# Mutations in a nanobody against a Desulfovibrio phage tail protein

The target is a phage tail protein from Desulfovibrio: MPQIAYCTDEKGYYTHSEYCTTDPLESARQGHDVYVLPANGYIDAPSIADGCVAKRVNGAWVNVENHIGEKGYINGVPTEIKEYGPLPDGWRVIPPEPTLLDVQTAKRREINAGFDAALTASLTMPSRDTPPSVVELAIAIADFKADDPAGLTDLQSIHEARRASLLAAVDAATTIAEVQAISVTYAV

The starting nanobody, numbered sequentially and not by an antibody scheme, is: EVQLVESGGGLVQPGGSLRLSCAASGRIVRILGMGWYRQAPGKGRELVAGIRARSGRTGYADSVKGRFTISRDNAKNTLYLQMNSLRPEDTAVYYCAFKIIVLEDGVYEVKLYWGQGTLVTVSS

In silico complex, binder last:
């Protein structure tokens, strides 16, 4: 019966089996096949559990969890498993659910971005061009301030009052649904 | 309520000239800016020229630079567009727009007002 060698990679993880070659001189001397074992080969077969890979440790096969290729999240960060072993602490298969604070923070960001966009739109005539950069907005504000400082003050006050009303609604909300219902609009 | 009325459109030969006018009426707290737009059949509305209410600083679309001149008469709340060297591709409905602070129901608001449009046709 041909002898099988159970072979590992450089880290000791089982990769494949192969048939051993024979030692022709020793086989002739003993009158039966004498097999040659590769350096990374072992004669005992691994017993591989579902979801595991075998590793050769201290002369024996040990099962190690195999999650390679599994995708999930650690502390909200998308992560793919690339090494053998148990799943990391904090591993989750689905994205974490947002908290009320998370949703409020996102809504406040939307309200403040809306204020900047409303101010920009009020200082300029509508266009199909790309929205201005932070630098272009600063220049537009300075130019408008030189042209009509009282008009700029009136315009800022109008949008500041709207922003304050929206932020107050976020602060008053007690549920995610209440925050999501806040419609971020500025009259421009 | 604020209303904008355009006039001055019509039929003209290529190379000809037209002068558009747009008069604003109603209760206006402050004019922030003014502009002319155009919309050709099957196309979107595009900004042609803009002018700042106080300084009179102007800007033009590349397609009309050197041929069109925007101006205003702040005493009459009237916006003008002088169109010279007209081409068939200038054929469109032209709209004026005013960006205005108004007082509505006790609340100051920024609004963009549009005229009804005036047709300009450039054809032999």
């Amino acid at each position: 019966m041909p002898q099988i060698a159970y072979c590992t990679d450089e880290k000791g993880y089982y990769t494949h089996s192969e048939y051993c070659t024979t030692d022709p001189l020793e086989s002739a001397r003993q009158g039966h096949d004498v097999y040659v074992l590769p350096a990374n080969g072992y004669i005992d077969a691994p017993s591989i559990a579902d979801g595991c890979v075998a590793k050769r440790v201290n002369g024996a096969w040990v099962n190690v969890e195999n999650h390679i290729g599994e995708k999930g999240y650690i502390n909200g960060v998308p992560t793919e498993i690339k090494e053998y072993g148990p799943l990391p602490d904090g591993w989750r298969v689905i994205p974490p659910e947002p908290t009320l604070l998370d949703v409020q923070t996102a809504k406040r960001r939307e309200i403040n971005a809306g204020f900047d966009a409303a101010l920009t739109a009020s200082l300029t005539m509508p266009s199909r061009d790309t929205p201005p950069s932070v630098v272009e907005l600063a220049i537009a504000i300075a130019d408008f301030k030189a042209d009509d400082p009282a008009g700029l003050t009136d315009l800022q006050s109008i949008h500041e009052a709207r922003r304050a009303s929206l932020l107050a609604a976020v602060d008053a909300a007690t549920t995610i649904a209440e925050v999501q219902a806040i419609s971020v609009t500025y009259a421009v | 309520e604020v209303q904008l009325v355009e006039s001055g459109g019509g039929l003209v030969q290529p190379g000809g000239s037209l002068r558009l006018s747009c008069a604003a009426s109603g209760r206006i707290v402050r004019i922030l800016g003014m502009g002319w737009y155009r919309q050709a059949p099957g196309k979107g509305r595009e900004l042609v020229a803009g002018i700042r209410a106080r300084s009179g600083r102007t800007g033009y679309a590349d397609s009309v630079k050197g041929r069109f001149t925007i101006s205003r008469d702040n005493a009459k709340n009237t916006l003008y567009l002088q169109m010279n060297s007209l081409r068939p591709e200038d054929t469109a409905v032209y709209y004026c727009a005013f960006k205005i602070i108004v007082l509505e129901d006790g609340v100051y608001e920024v609004k963009l007002y549009w005229g009804q449009g005036t047709l300009v046709t450039v054809s032999s």

All structures and changes in binding described here come from computation, not measurement.

## The aspartate cluster and target Ile158

Following Arg30Asn, Leu32Met and Arg54His in the binder, the complex is predicted to be far less stable. In the starting design, the first parent, Arg30 of CDR1 forms salt bridges with target Asp148 and Asp154, Leu32 rests on target Leu155, and Arg54 of CDR2 lies against target Asp148. The mutant cannot be placed reliably. Losing positive charge beside these aspartates is a plausible cause, though no mutation is isolated, and the parent stays.

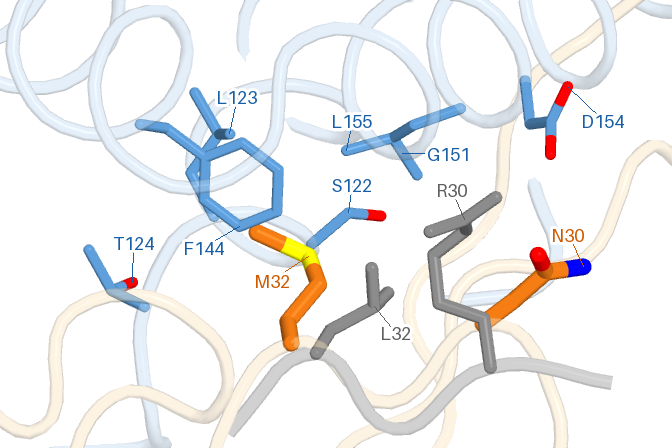
Arg30Asn and Leu32Met are overlaid on the parent's pose, with old side chains gray, new ones orange, and target residues, including Phe144, Asp154 and Leu155, blue. Dashes in these pictures mark polar contacts in a single prediction; the text goes by what most predictions agree on, which may be fewer bonds.

For Tyr108Leu with Glu109Gly in CDR3, the computed verdict is that binding holds about steady. Leucine meets target Ile158 as tyrosine does, while binder position 109 only grazes that residue in either form. The aromatic ring and the acid both seem dispensable here, but without a gain the parent is kept.

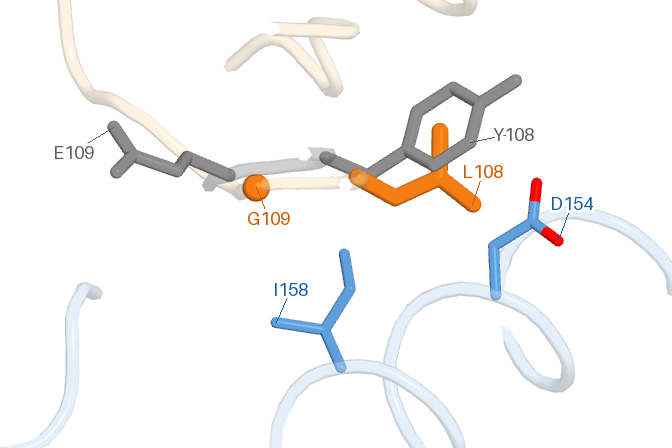
Tyr108Leu and Glu109Gly are shown beside target Asp154 and Ile158.

As a variant of the parent, the mutant carrying Arg30Ser, Ser55Thr and Arg57Gly is predicted to be a far weaker binder. It gives up the arginine that pairs with target Asp148 and Asp154 and the one that pairs with Asp143, and alters the serine that hydrogen-bonds to target Asp147. No credible binding arrangement emerges, again suggesting that this acidic surface needs positive partners. The mutant is discarded.

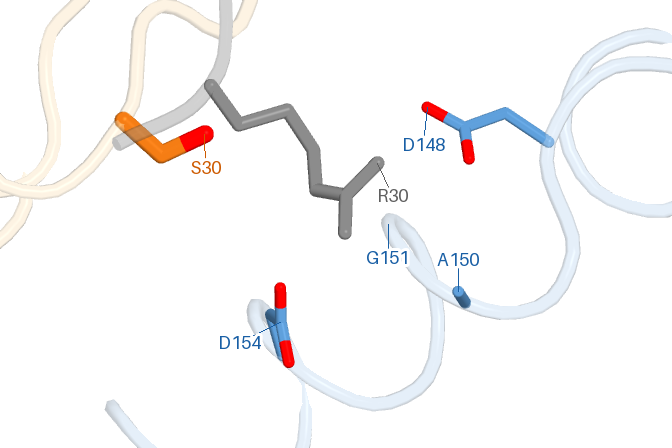
Arg30Ser is shown with target Asp148, Ala150, Gly151 and Asp154.

## Around target Met125 and Phe144

In the presence of Gly35Asp, modelled binding appears diminished. The binder's glycine scarcely reaches target Met125, whereas aspartate presses against it. Binder Lys99 also gains contact with Met125, and Val110 loses target Val188. Placing a carboxylate against a nonpolar side chain probably costs more in lost hydration than the contact returns, and glycine is retained.

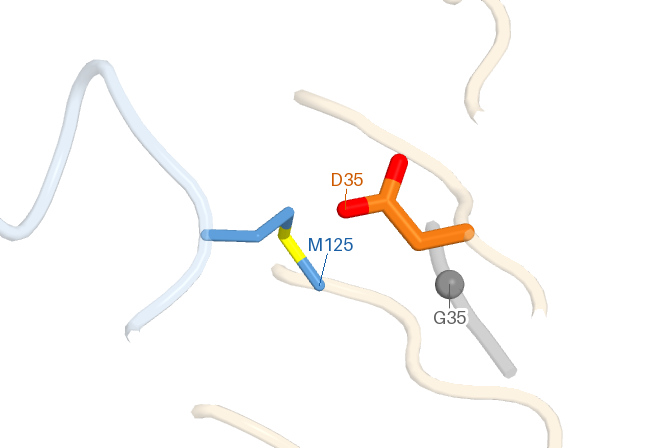
Gly35Asp is shown next to target Met125.

Following Leu32Ile and Lys111Phe, the complex is predicted to be more stable. Ile32 keeps target Leu155 and adds Phe144, while Phe111 settles on target Ala187 in place of a lysine that only brushes Val188. Elsewhere, binder Lys99 gains target Met125 and Ile101 gains Leu155, although Val110 loses Val188. Broader nonpolar contact may explain the gain, but neither mutation can be credited alone. This mutant becomes the parent.

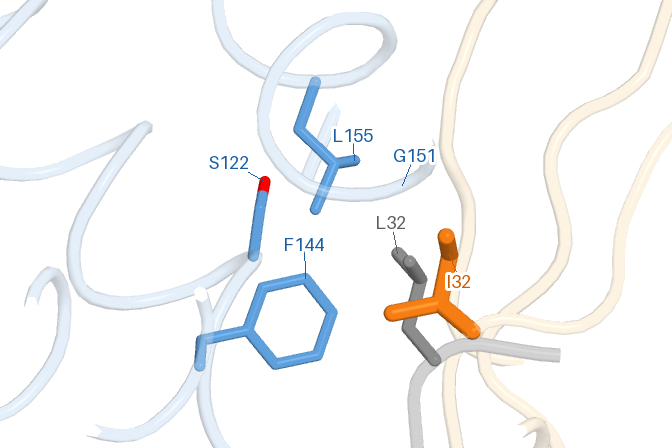
Leu32Ile is shown among target Ser122, Phe144, Gly151 and Leu155.

With Arg52Asn and Arg57Lys in CDR2, the computed verdict is greatly worsened binding. Both arginines only skirt target Asp143 and Asp147 in the parent, so direct contacts do not explain why the mutant lacks a dependable pose. Weaker long-range attraction after the loss of a charge is one possibility. The parent is unchanged.

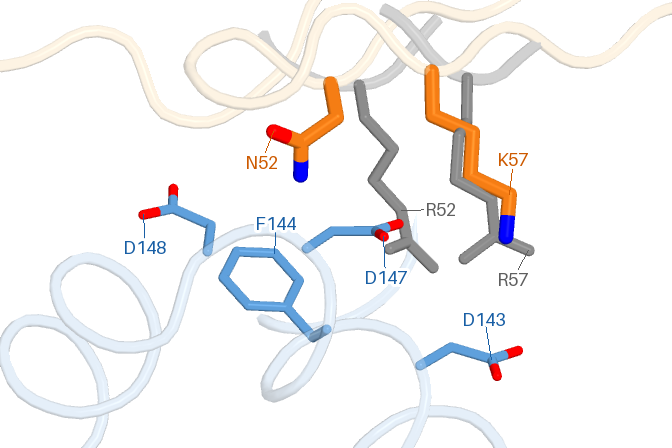
Arg52Asn and Arg57Lys are shown near target Asp143, Phe144, Asp147 and Asp148.

The mutant combining Ile32Leu, Ala97Tyr and Glu109Leu is expected to be a much weaker binder than the parent. Its position on the target is unresolved. In the parent, Ile32 touches target Phe144 and Leu155, while Ala97 and Glu109 hardly reach target Met125 and Ile158, respectively. Since the starting design accommodates Leu32, and position 109 tolerates glycine, crowding by the bulky tyrosine is a reasonable but unproven suspect. None of these mutations is kept.

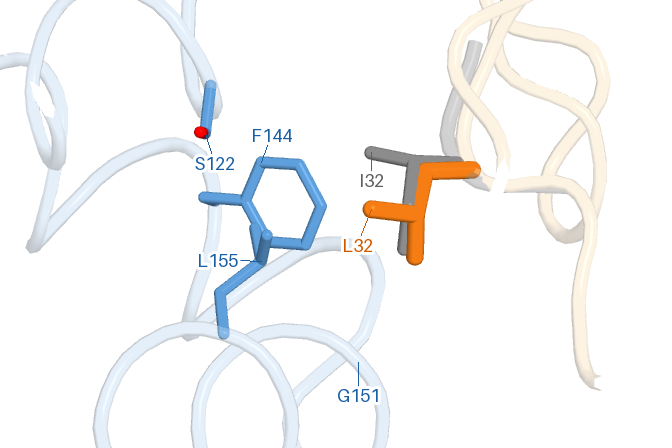
Ile32Leu is shown with target Ser122, Phe144, Gly151 and Leu155.

## CDR3 and the target's loop and C-terminus

In the presence of Lys99Arg, predicted binding appears enhanced. The binder's lysine hydrogen-bonds to the backbone of target Ala121 and lies against Ser122 and Met125. Arginine keeps that bond and adds others to the backbone of Ser122, Thr124 and the terminal Val188. Its broad guanidinium group donates hydrogen bonds in several directions, which probably suits this cluster of backbone oxygens. The mutation stands alone, so the gain can be assigned to it, and it joins the parent.

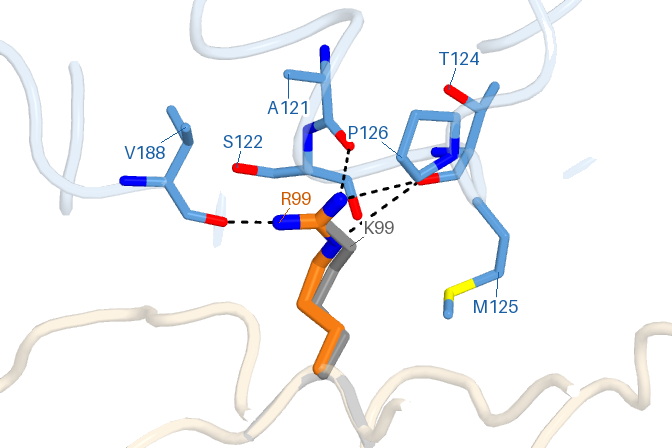
Lys99Arg is shown with target Ala121, Ser122, Thr124, Met125 and Val188.

Following Phe111Val, the modelled complex is about equally stable. The smaller side chain leaves target Ala187 and only skims Val188, and binder Leu112 loses target Met125. In exchange, binder Arg52 and Val110 gain target Phe144 and Val188, respectively. These shifts may offset one another, and the ring does not seem essential. The parent retains Phe111.

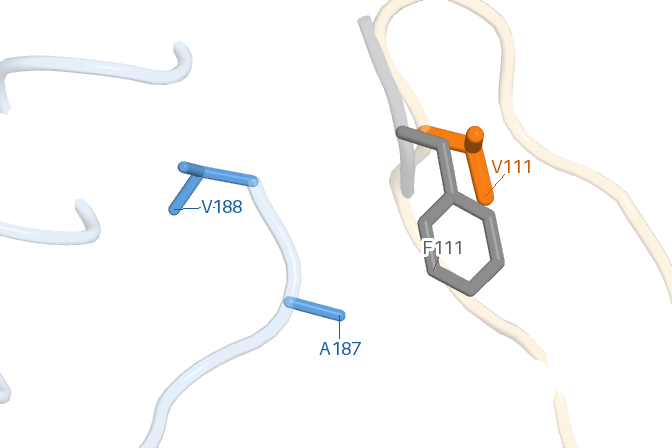
Phe111Val is shown beside target Ala187 and Val188.

For Arg54Lys, Tyr108Ile and Val110Ile together, the computed verdict is worsened binding. Lys54 still meets target Asp148, Ile108 adds Asp154 to its contact with Ile158, and Ile110 extends from Leu155 to Ile158 and Ala187. However, binder Phe111 loses target Ala187 and Leu112 loses Met125. The larger residue at 110 may displace its neighbours, although the mutations cannot be separated, and the parent stands.

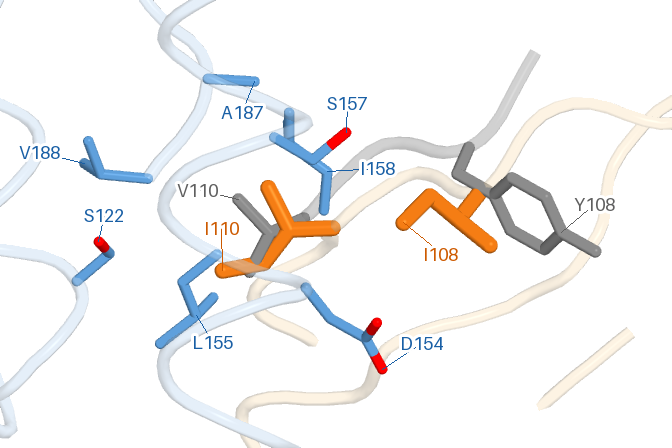
Val110Ile and Tyr108Ile are shown with target Asp154, Leu155, Ile158 and Ala187.

As a variant of the parent, Arg99Leu is predicted to be a weaker binder. Leucine fits against target Ser122 and Met125, but its side chain cannot donate arginine's hydrogen bonds to the backbone. Binder Arg30 also slips off target Ala150 and Gly151, while Arg52 gains Phe144. Nonpolar contact seems a poor substitute for the polar network, and Arg99 stays.

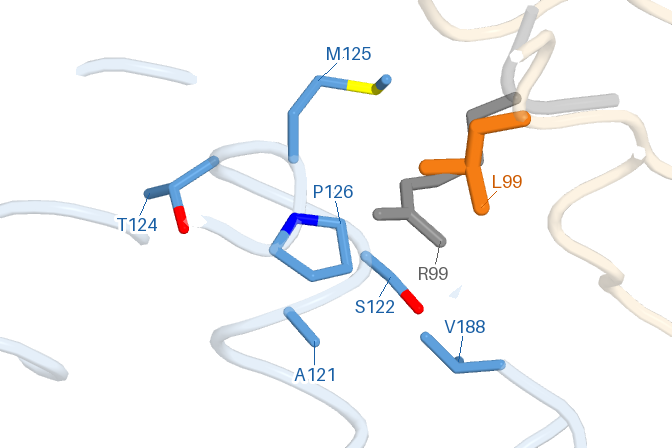
Arg99Leu is shown among target Ala121, Ser122, Thr124, Met125 and Val188.

In the presence of Arg99Lys and Tyr108Leu, modelled binding appears diminished. Lysine bonds to the backbone of target Ala121 and Thr124 but not Ser122 or Val188, while Leu108 preserves the contact with target Ile158. Binder Arg52 loses its salt bridge to target Asp147, and Phe111 and Leu112 lose Ala187 and Met125, respectively. Because Leu108 is tolerated in an earlier mutant, the lysine is the likelier cause. The parent is retained.

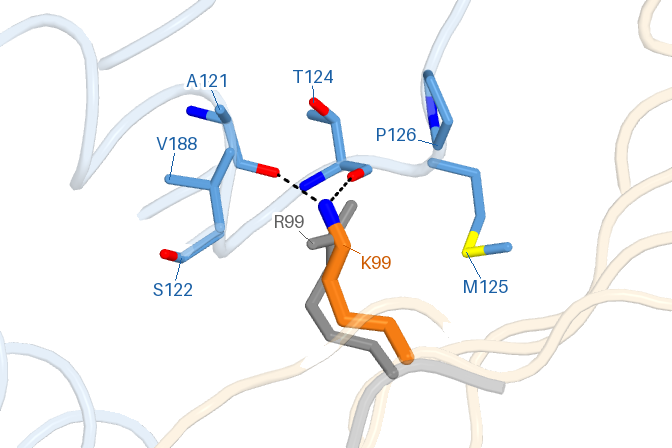
Arg99Lys is shown with target Ala121, Ser122, Thr124 and Val188.

Following Arg52Phe, Arg99His and Phe111Met, the complex is predicted to be far less stable. No trustworthy pose results. Phenylalanine cannot reproduce the salt bridges that Arg52 makes in this parent with target Asp143 and Asp147, histidine is probably too short for the backbone network of Arg99, and the ring on target Ala187 is gone. Disrupting both polar sites at once may account for the size of the loss, and the mutant is dropped.

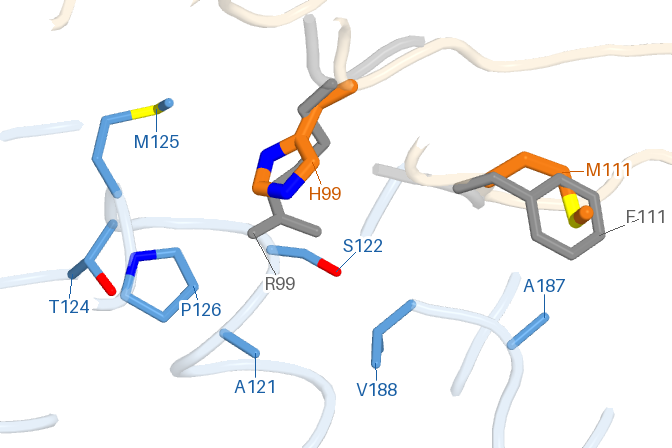
Arg99His and Phe111Met are shown with target Ala121, Ser122, Thr124, Ala187 and Val188.

## CDR2 and the nonpolar contacts

For Ile32Leu, Arg52Lys and Arg54Ala, the computed verdict is improved binding. Leu32 holds target Phe144 and Leu155 just as isoleucine does. Lys52 keeps the salt bridge to target Asp143 but merely rests against Asp147, and Ala54 touches Asp147 as well as Asp148. Binder Ile101 loses target Leu155. These contacts do not readily explain the gain, although smaller side chains might let CDR2 sit more comfortably. All three mutations pass into the new parent.

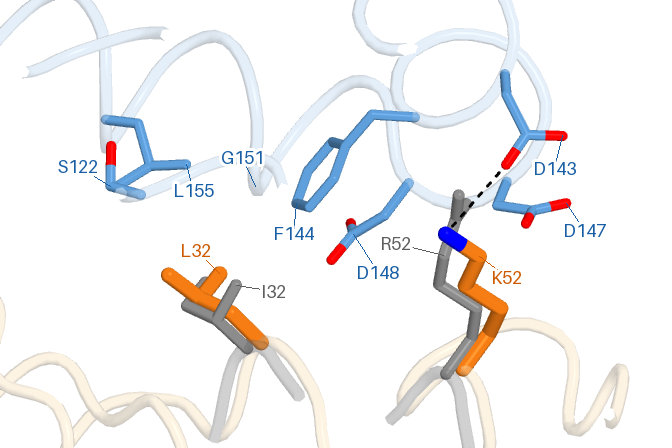
Ile32Leu and Arg52Lys are shown with target Asp143, Phe144, Asp147 and Leu155.

The mutant carrying Tyr108Asn and Leu112Met is expected to bind about as effectively as the parent. Asn108 still meets target Ile158, and Met112 keeps target Met125, but both it and framework Tyr37 lose their packing against target Pro126. These changes seem to cost little overall, and the parent is kept.

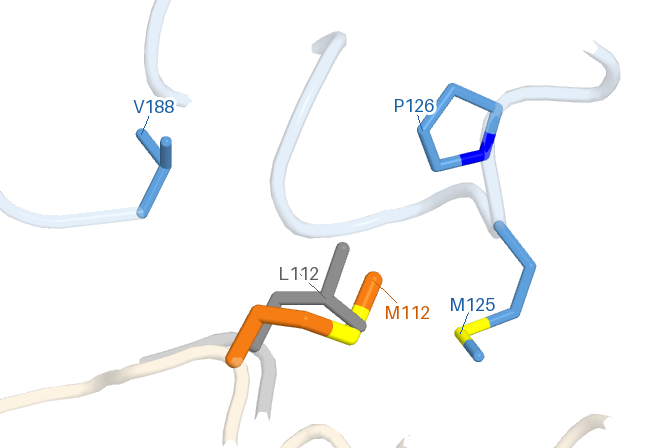
Leu112Met is shown beside target Met125, Pro126 and Val188.

## The interface as a whole

The best design carries Arg52Lys, Arg54Ala, Lys99Arg and Lys111Phe, with position 32 restored to leucine. It is predicted to bind far better than the starting design, and its interface is modelled with moderate confidence.

Its sequence is: EVQLVESGGGLVQPGGSLRLSCAASGRIVRILGMGWYRQAPGKGRELVAGIKAASGRTGYADSVKGRFTISRDNAKNTLYLQMNSLRPEDTAVYYCAFRIIVLEDGVYEVFLYWGQGTLVTVSS

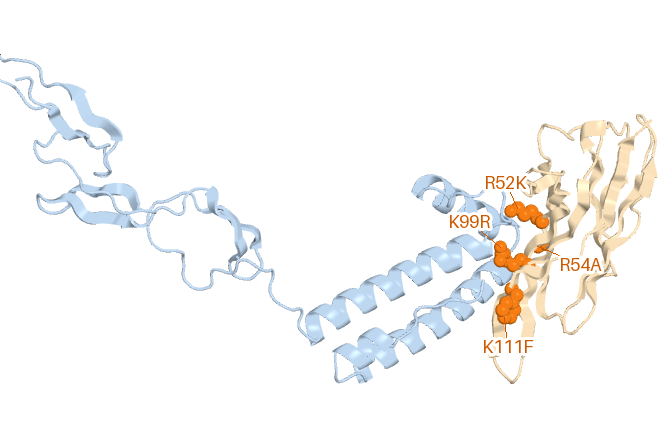
The whole complex is shown with the target pale blue, the binder pale orange and the side chains that differ from the start as orange spheres.

The predictions most clearly favor arginine at binder position 99, where it bonds to the backbone of target Ala121, Ser122, Thr124 and Val188 and outperforms both lysine and leucine. They also favor positive side chains facing the target's aspartates: Arg30 toward Asp148 and Asp154, lysine or arginine at 52 toward Asp143, and Arg57 toward Asp143 and Asp147. That evidence comes from combined mutations, and not every nearby position needs a charge, since alanine serves at 54.

Around these polar anchors, the models favor nonpolar contact: leucine or isoleucine at binder position 32 against target Phe144 and Leu155, Ile101 and Val110 along the helix bearing target Leu155 and Ile158, and leucine or methionine at 112 on target Met125. Framework Tyr37 adds a hydrogen bond to the backbone of target Pro126. Binder position 111 accepts phenylalanine or valine, and 108 tolerates varied chemistry. The predictions argue against aspartate at 35, against stripping positive charge from 30, 52 and 57, and, more tentatively, against extra bulk at 97 or 110.